The target is an AraC family transcriptional regulator from Gracilibacillus.

Target sequence: MSNYKILEKDAFRFIGFKTKLEGSVNIHAEEFSSQKTEFFKGIIHDGKMALLQPLSESKYGYGVVTTDKKTAYYYAGVRTTQKGIAGTEEVLFSGGKYLVLSDEGGLSRLAFDKLENQAFNQILTNDFEYTYNGKPIAEVLLNGNPADAEVEVWIPIE

Starting binder: MLTDEEIEKELEERIIRAIYEQWVEIWKWAEEGGGASGITFEDLIERFDEVIEELESELEEFRRRR

Predicted structure:
């Protein structure tokens, strides 16, 4: 009983600082939640968040999860058409169909965790019309306030 | 009356909230040209770190006592 949409999205570009996620091959593993928070804490303390701000086309940044089927990676960064800065990597999101889940209120990390759990454990089951295609997943903060957040999770599907 | 699980979760959430409030203030500071108000990056880090460290210590003590 999840509120979701299937949307066609245009391709878009993200740049961000990357870290490896440990302890699971599942891109949506719950063990990643604290690792993602600790990564953001470091990004703030290293001054990297302040470097990303002028490049951002939105209020605040994006989280991105990628996988090469053996390792999951997490990025903290921004949607931008501008050149990246030292230490950042580009992630390209393909045009196509996305499963989109949304939530509002509360802490964005908890909302993203909840939405990702719903997507992979309740919606993208064997009976569903589409499957996750293995490409990057976006954790989107729409209102620029991660402490009282309006969020979406974008999962590419086929 | 909160259970041990609920108390632990509340402390964890307060820590995340403090980290996020620090994030918001750093982002605003950068938008305003950084340092224009006389507040330094280090001031913002230190201000929130005191709260974060206190909460992290409280969580560690709670877990140790269980």
């Amino acid at each position: 009983m999840s509120n979701y949409k299937i949307l066609e999205k245009d391709a878009f570009r993200f740049i961000g600082f990357k870290t490896k996620l440990e302890g699971s091959v599942n891109i949506h593993a719950e063990e990643f939640s604290s690792q993602k928070t600790e990564f953001f804490k470091g990004i703030i303390h290293d001054g990297k968040m302040a470097l990303l701000q002028p490049l951002s086309e939105s209020k605040y940044g994006y989280g991105v999860v990628t996988t090469d089927k053996k390792t999951a990676y997490y990025y903290a960064g921004v949607r931008t058409t501008q050149k990246g800065i030292a230490g950042t990597e580009e992630v390209l999101f393909s045009g196509g169909k996305y499963l989109v889940l949304s939530d509002e209120g509360g802490l964005s990390r908890l909302a993203f965790d909840k939405l990702e759990n719903q997507a992979f454990n309740q919606i993208l089951t064997n009976d569903f019309e589409y499957t996750y295609n293995g490409k990057p997943i976006a954790e989107v903060l729409l209102n620029g306030n991660p402490a009282d957040a309006e969020v979406e999770v974008w999962i590419p599907i086929e | 009356m909160l259970t041990d699980e609920e108390i632990e979760k509340e402390l964890e959430e307060r820590i995340i909230r403090a980290i996020y409030e620090q994030w918001v203030e750093i982002w605003k500071w950068a938008e305003e040209g950084g340092g224009a108000s006389g507040i330094t990056f280090e001031d913002l880090i230190e201000r929130f770190d005191e709260v974060i460290e206190e909460l992290e210590s409280e969580l560690e003590e709670f877990r140790r006592r269980r």

All structures and binding effects here come from computation, not measurement.

## Candidate 1: I26V

Binder I26, on helix 1, only grazes target I44 and A50. Shortening it to valine has a positive predicted effect, and this becomes the template, the design that further substitutions are made on. V26 rests against both residues, perhaps because a smaller side chain lets the helix settle closer.

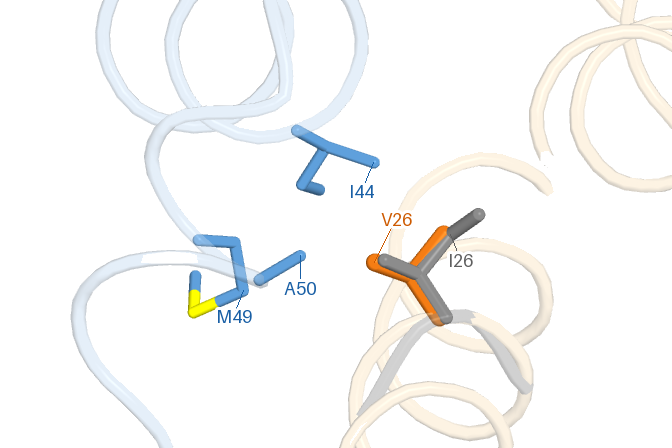
I26V, with the old side chain gray, the new one orange, and target I44, M49 and A50 blue. These views use one predicted model apiece and draw its polar contacts as dashes; the text follows the consensus of the predictions, so the two can differ.

## Candidate 2: W27Y/A30Y

On helix 1, W27 contacts target M49, Q53, S56 and V78, while A30 meets A50 and Q53. The predicted effect is negative. Y27 keeps only Q53, Y30 keeps only A50, and binder V26 loses its packing. Tyrosine may cover too little at 27, crowd position 30, or both.

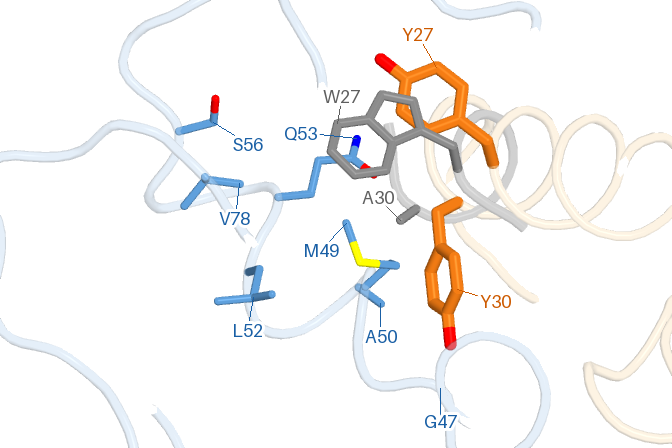
W27Y/A30Y near target M49, A50, Q53, S56 and V78.

## Candidate 3: R17F/W27F

R17, on helix 1, touches target L107 and hydrogen-bonds to the A147 backbone; W27 covers the patch around target M49. Here the predicted effect is strongly negative. F17 touches L107 and A147 without the hydrogen bond, and F27 retains only target Q53. Losing the broad indole ring is a plausible cause, though neither substitution is isolated.

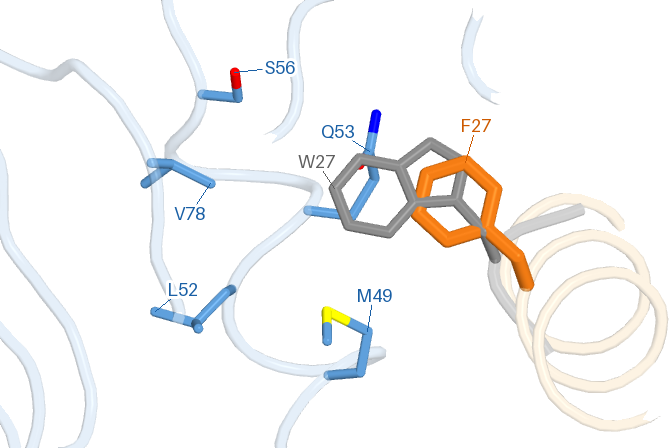
W27F beside target M49, Q53, S56 and V78.

## Candidate 4: V26R

Arginine replaces the valine lying against target I44 and A50. The predicted effect is sharply negative, and no reliable binding arrangement emerges. A long, charged side chain probably fits poorly in this snug, nonpolar spot.

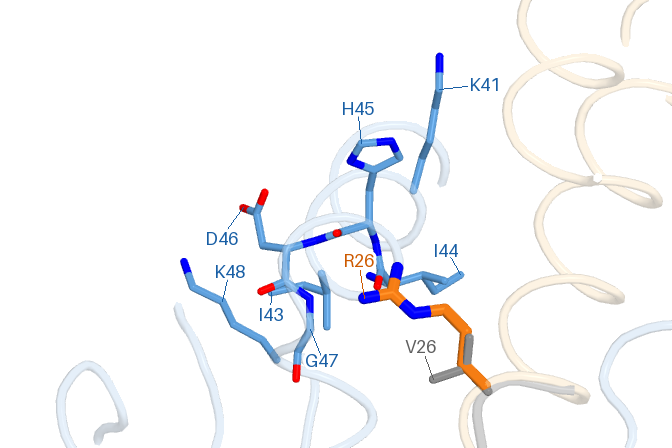
V26R overlaid on the template's pose, near target I44, H45 and G47.

## Candidate 5: Y20W/E31N

On helix 1, Y20 contacts target L107, S108, R109, P146 and A147 and hydrogen-bonds to the R109 backbone, while E31 touches target Q53. The pair has a strongly negative predicted effect. N31 gains hydrogen bonds to Q53, but W20 touches only target F40 and P146. Giving up the L107–R109 segment likely outweighs that gain.

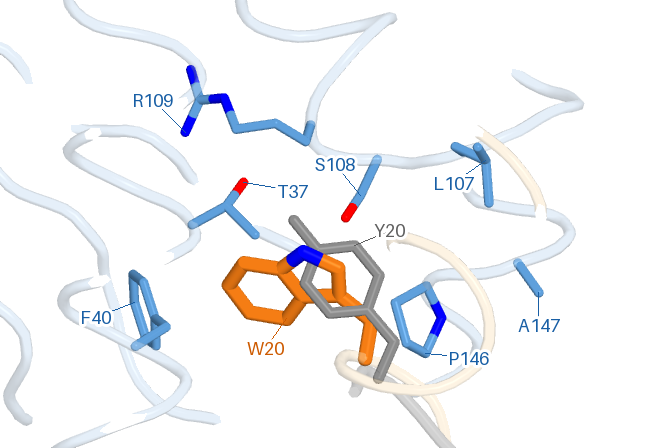
Y20W among target F40, L107, S108, R109 and P146.

## Candidate 6: R17W

This substitution removes the arginine that touches target L107 and bonds to the A147 backbone. The predicted effect is about neutral, so the template stays. W17 keeps the L107 contact alone, suggesting that the hydrogen bond is dispensable.

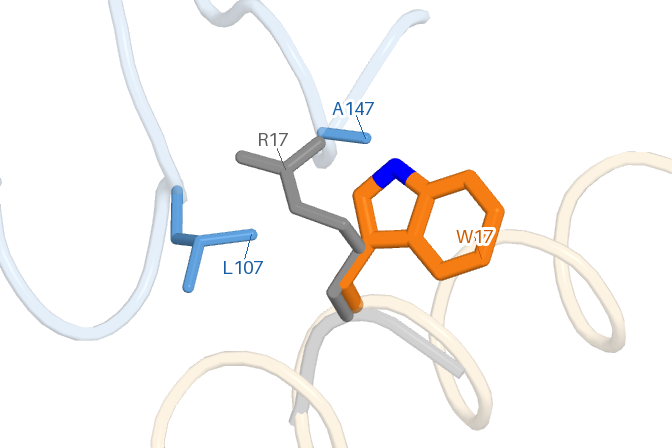
R17W next to target L107 and A147.

## Candidate 7: V26F

V26, against target I44 and A50, becomes phenylalanine. A large negative effect is predicted. F26 meets target M49 and A50, while binder W27 loses target S56 and binder A30 and E31 lose Q53. The ring may prop this end of the helix away.

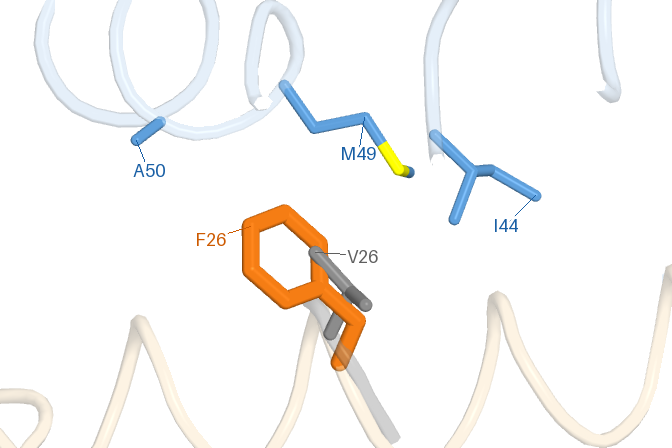
V26F with target I44, M49 and A50.

## Candidate 8: E13F

E13, early in helix 1, lies against target L107 and L110. With phenylalanine, the predicted effect is strongly negative, and the binder cannot be placed with confidence. Two leucines would seem to welcome a ring, so the contacts don't explain this.

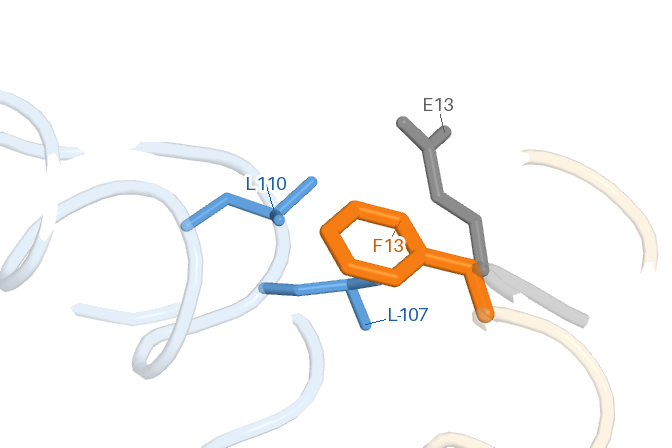
E13F superimposed on the template's pose, by target L107 and L110.

## Candidate 9: R17P/I19V/F41L/I45T

On helix 1, R17 contacts target L107 and A147, and I19 touches K41. On helix 2, F41 and I45 both meet target H45, with F41 also reaching G47. Together the substitutions have a very negative predicted effect, leaving no dependable pose. Proline within a helix is suspect, although the other three all trim hydrophobic side chains.

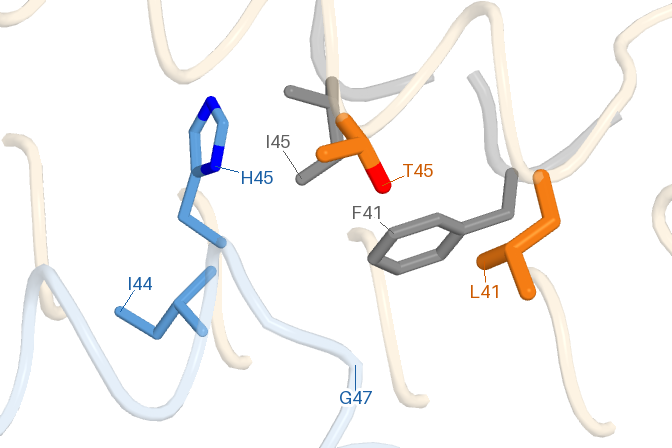
F41L/I45T laid onto the template's pose, with target I44, H45 and G47.

## Candidate 10: R17P

Now only R17, the neighbor of target L107 and A147, changes. The predicted effect is again strongly negative, with the binder's placement uncertain. Proline alone thus suffices for a large loss. Since tryptophan is tolerated here, the likely cause is helix disruption: proline lacks the backbone NH that helical hydrogen bonding needs.

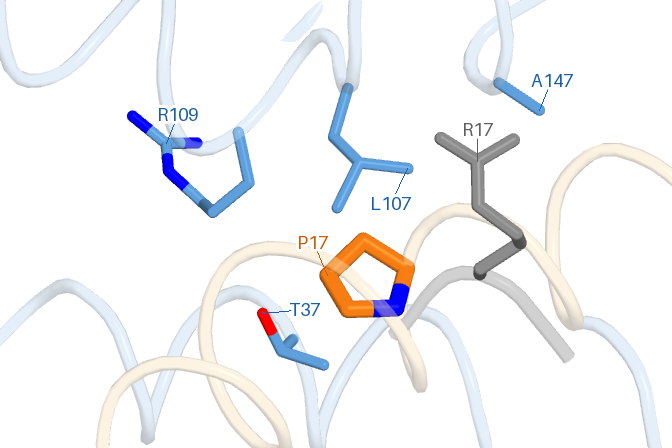
R17P overlaid on the template's pose, near target L107, R109 and A147.

## Candidate 11: Y20E/W23Y

Y20 sits by target L107–R109, P146 and A147; W23, a turn along, contacts target F40, I44, M49, L141 and P146. The predicted effect is positive, making this the template.

E20 hydrogen-bonds to the target's S108 side chain and the backbone of S108 and R109, as suits a carboxylate facing hydroxyl and NH groups. Y23 keeps most of the hydrophobic contacts and bonds to the target's G61 backbone. These polar anchors probably help, but the credit cannot be divided.

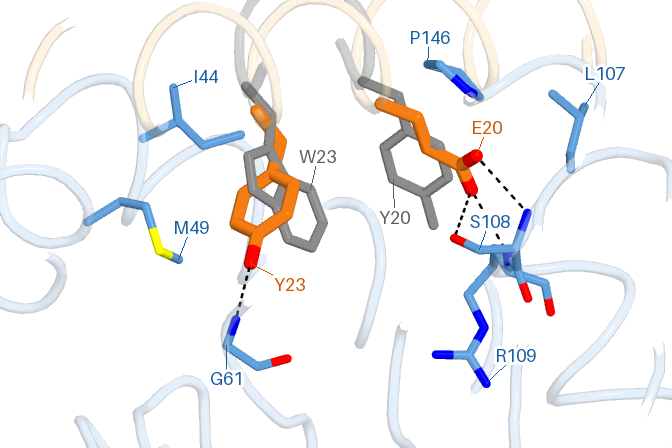
Y20E/W23Y with target I44, M49, G61, S108 and R109.

## Candidate 12: D49P

D49, on helix 2, hydrogen-bonds to target H45. Proline brings a heavily negative predicted effect and no trustworthy model of the complex. It removes the bonding group and probably distorts the helix as well.

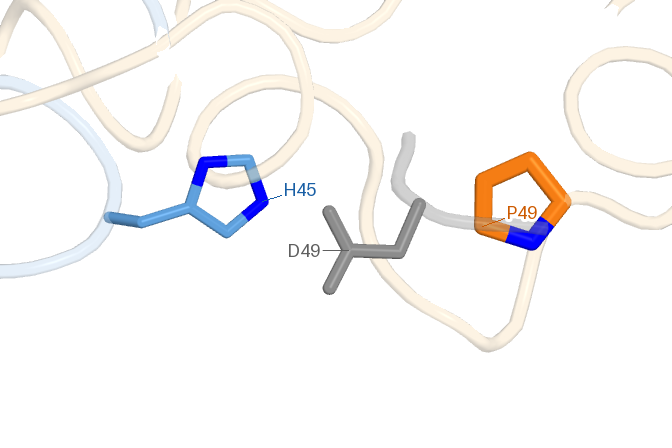
D49P placed on the template's pose, beside target H45.

## Candidate 13: Q22M/G35S/I45M/I52M

Q22 on helix 1 touches target I44, and the binder's loop residue G35 has no steady partner. On helix 2, I45 meets target I44 and H45, while I52 just brushes K41. The predicted effect is positive, and all four carry forward.

M22 and M45 keep the earlier partners, S35 still has none, and both M52 and binder F48 now lie against target K41. Flexible methionine may fit better along the lysine's hydrocarbon stem, but no substitution is tested alone.

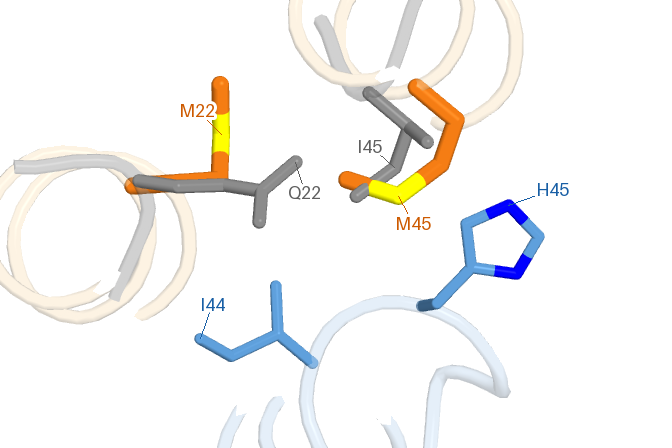
Q22M/I45M against target I44 and H45.

## Candidate 14: I16H/R17A/D49L/M52F

I16 and R17 share target L107, with R17 also touching A147. D49 bonds to target H45, and M52 leans on K41. This set's predicted effect is strongly negative, with no convincing pose. Contacts on both helices are disturbed at once, so the cause is unresolved.

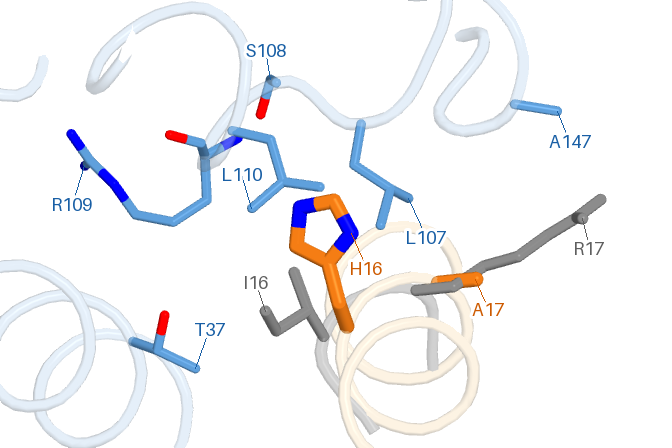
I16H/R17A superimposed on the template's pose, near target L107, L110 and A147.

## Candidate 15: M22Q/E25I

M22 touches target I44, whereas E25, also on helix 1, has no consistent contact. The predicted effect is essentially nil, and the template is kept. The restored Q22 still meets I44, hinting that methionine here is not essential to candidate 13's gain.

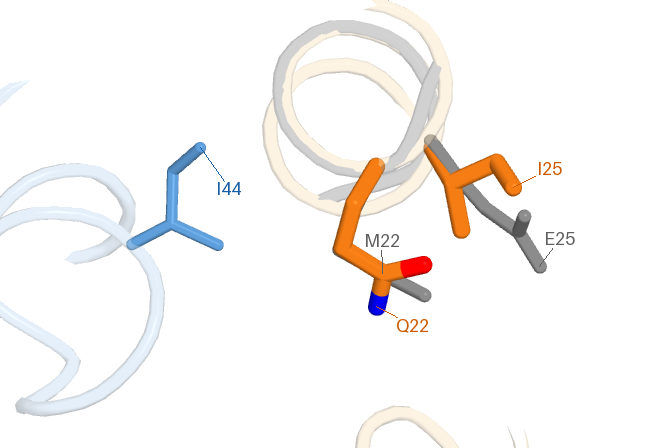
M22Q/E25I with target I44.

## Candidate 16: I19F

I19 rests on target K41. Enlarging it to phenylalanine has a strongly negative predicted effect. F19 adds target T37 and F40, but binder Y23, M45 and M52 lose F40, I44 and K41 respectively. The ring appears to win its contacts by displacing its neighbors.

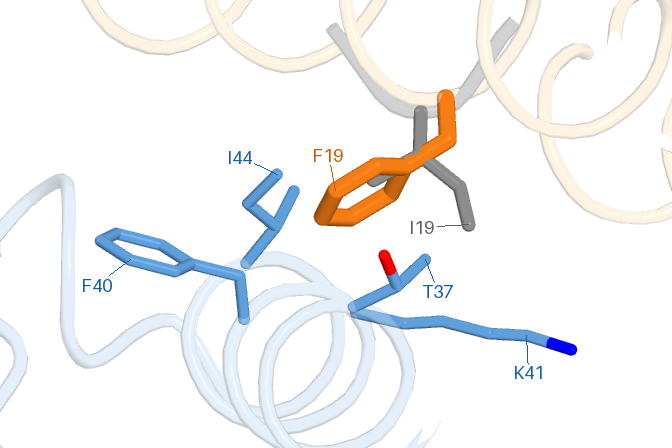
I19F among target T37, F40, K41 and I44.

## Candidate 17: Y23F

Y23 contacts target F40, I44 and M49 and bonds to the G61 backbone. Without its hydroxyl, the predicted effect is negative. F23 retains I44 and M49 but loses F40 and the hydrogen bond, which suggests that the hydroxyl helps anchor the ring.

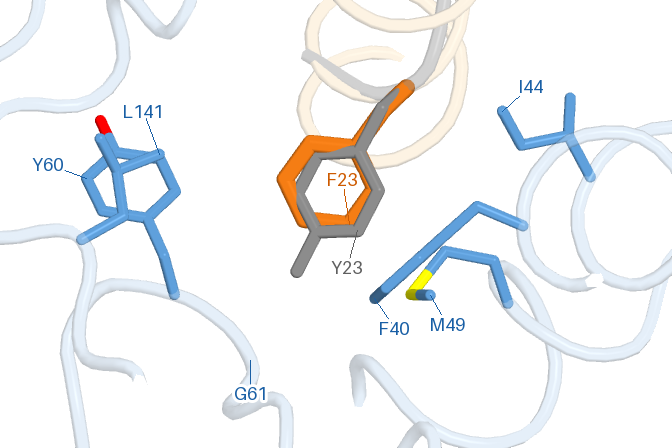
Y23F beside target F40, I44, M49 and G61.

## Candidate 18: E13D/I16N/Y23K/E31L

Along helix 1, E13 and I16 touch target L107, Y23 fills the site by target F40, and E31 meets Q53. The predicted effect is severely negative, and the pose is unresolved. Lysine in a largely hydrophobic site is one likely problem, and polar asparagine against leucine another.

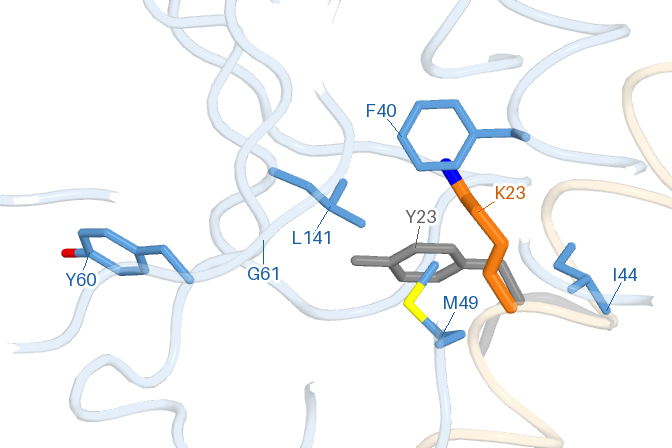
Y23K near target F40, I44, M49 and G61.

## Candidate 19: I19S/F41H

Binder I19 touches target K41, and binder F41 covers target G47. A negative effect is predicted. Both contacts survive, and H41 adds a hydrogen bond to the target's I44 backbone, yet binder M22 and V26 lose I44 and A50 respectively. The new bond may not repay the reduced hydrophobic packing.

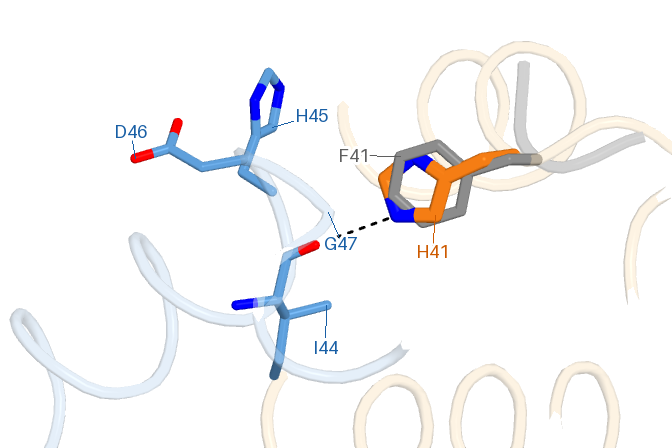
F41H with target I44, H45, D46 and G47.

## The final design

The best design is candidate 13, carrying Y20E/Q22M/W23Y/I26V/G35S/I45M/I52M. Relative to the start, the predicted effect is strongly positive, and the interface is modelled with confidence.

Final binder: MLTDEEIEKELEERIIRAIEEMYVEVWKWAEEGGSASGITFEDLMERFDEVMEELESELEEFRRRR

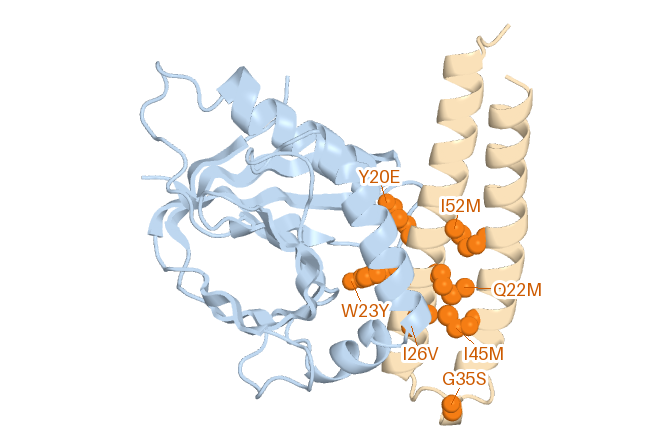
The final complex, with the target pale blue, the binder pale orange, and side chains that differ from the start as orange spheres.

## What this target wants

Helix 1 carries most of the modelled interface. The predictions favor glutamate at binder position 20, bonding to target S108 and R109, together with tyrosine at 23, whose ring meets target F40, I44 and M49 while its hydroxyl reaches G61. They prefer a small hydrophobic valine at 26 and support keeping E13 and a medium aliphatic residue at 19. The broad ring of W27 also looks valuable, though it is only ever replaced alongside another substitution.

On helix 2, the favored design places hydrophobic F41, M45, F48 and M52 along target K41, I44, H45 and G47, with binder D49 bonding to H45.

The predictions argue against proline at helical positions 17 and 49, phenylalanine at 13 or 19, and bulky side chains at 26. Extra contacts at one position tend not to pay when the neighbors lose theirs.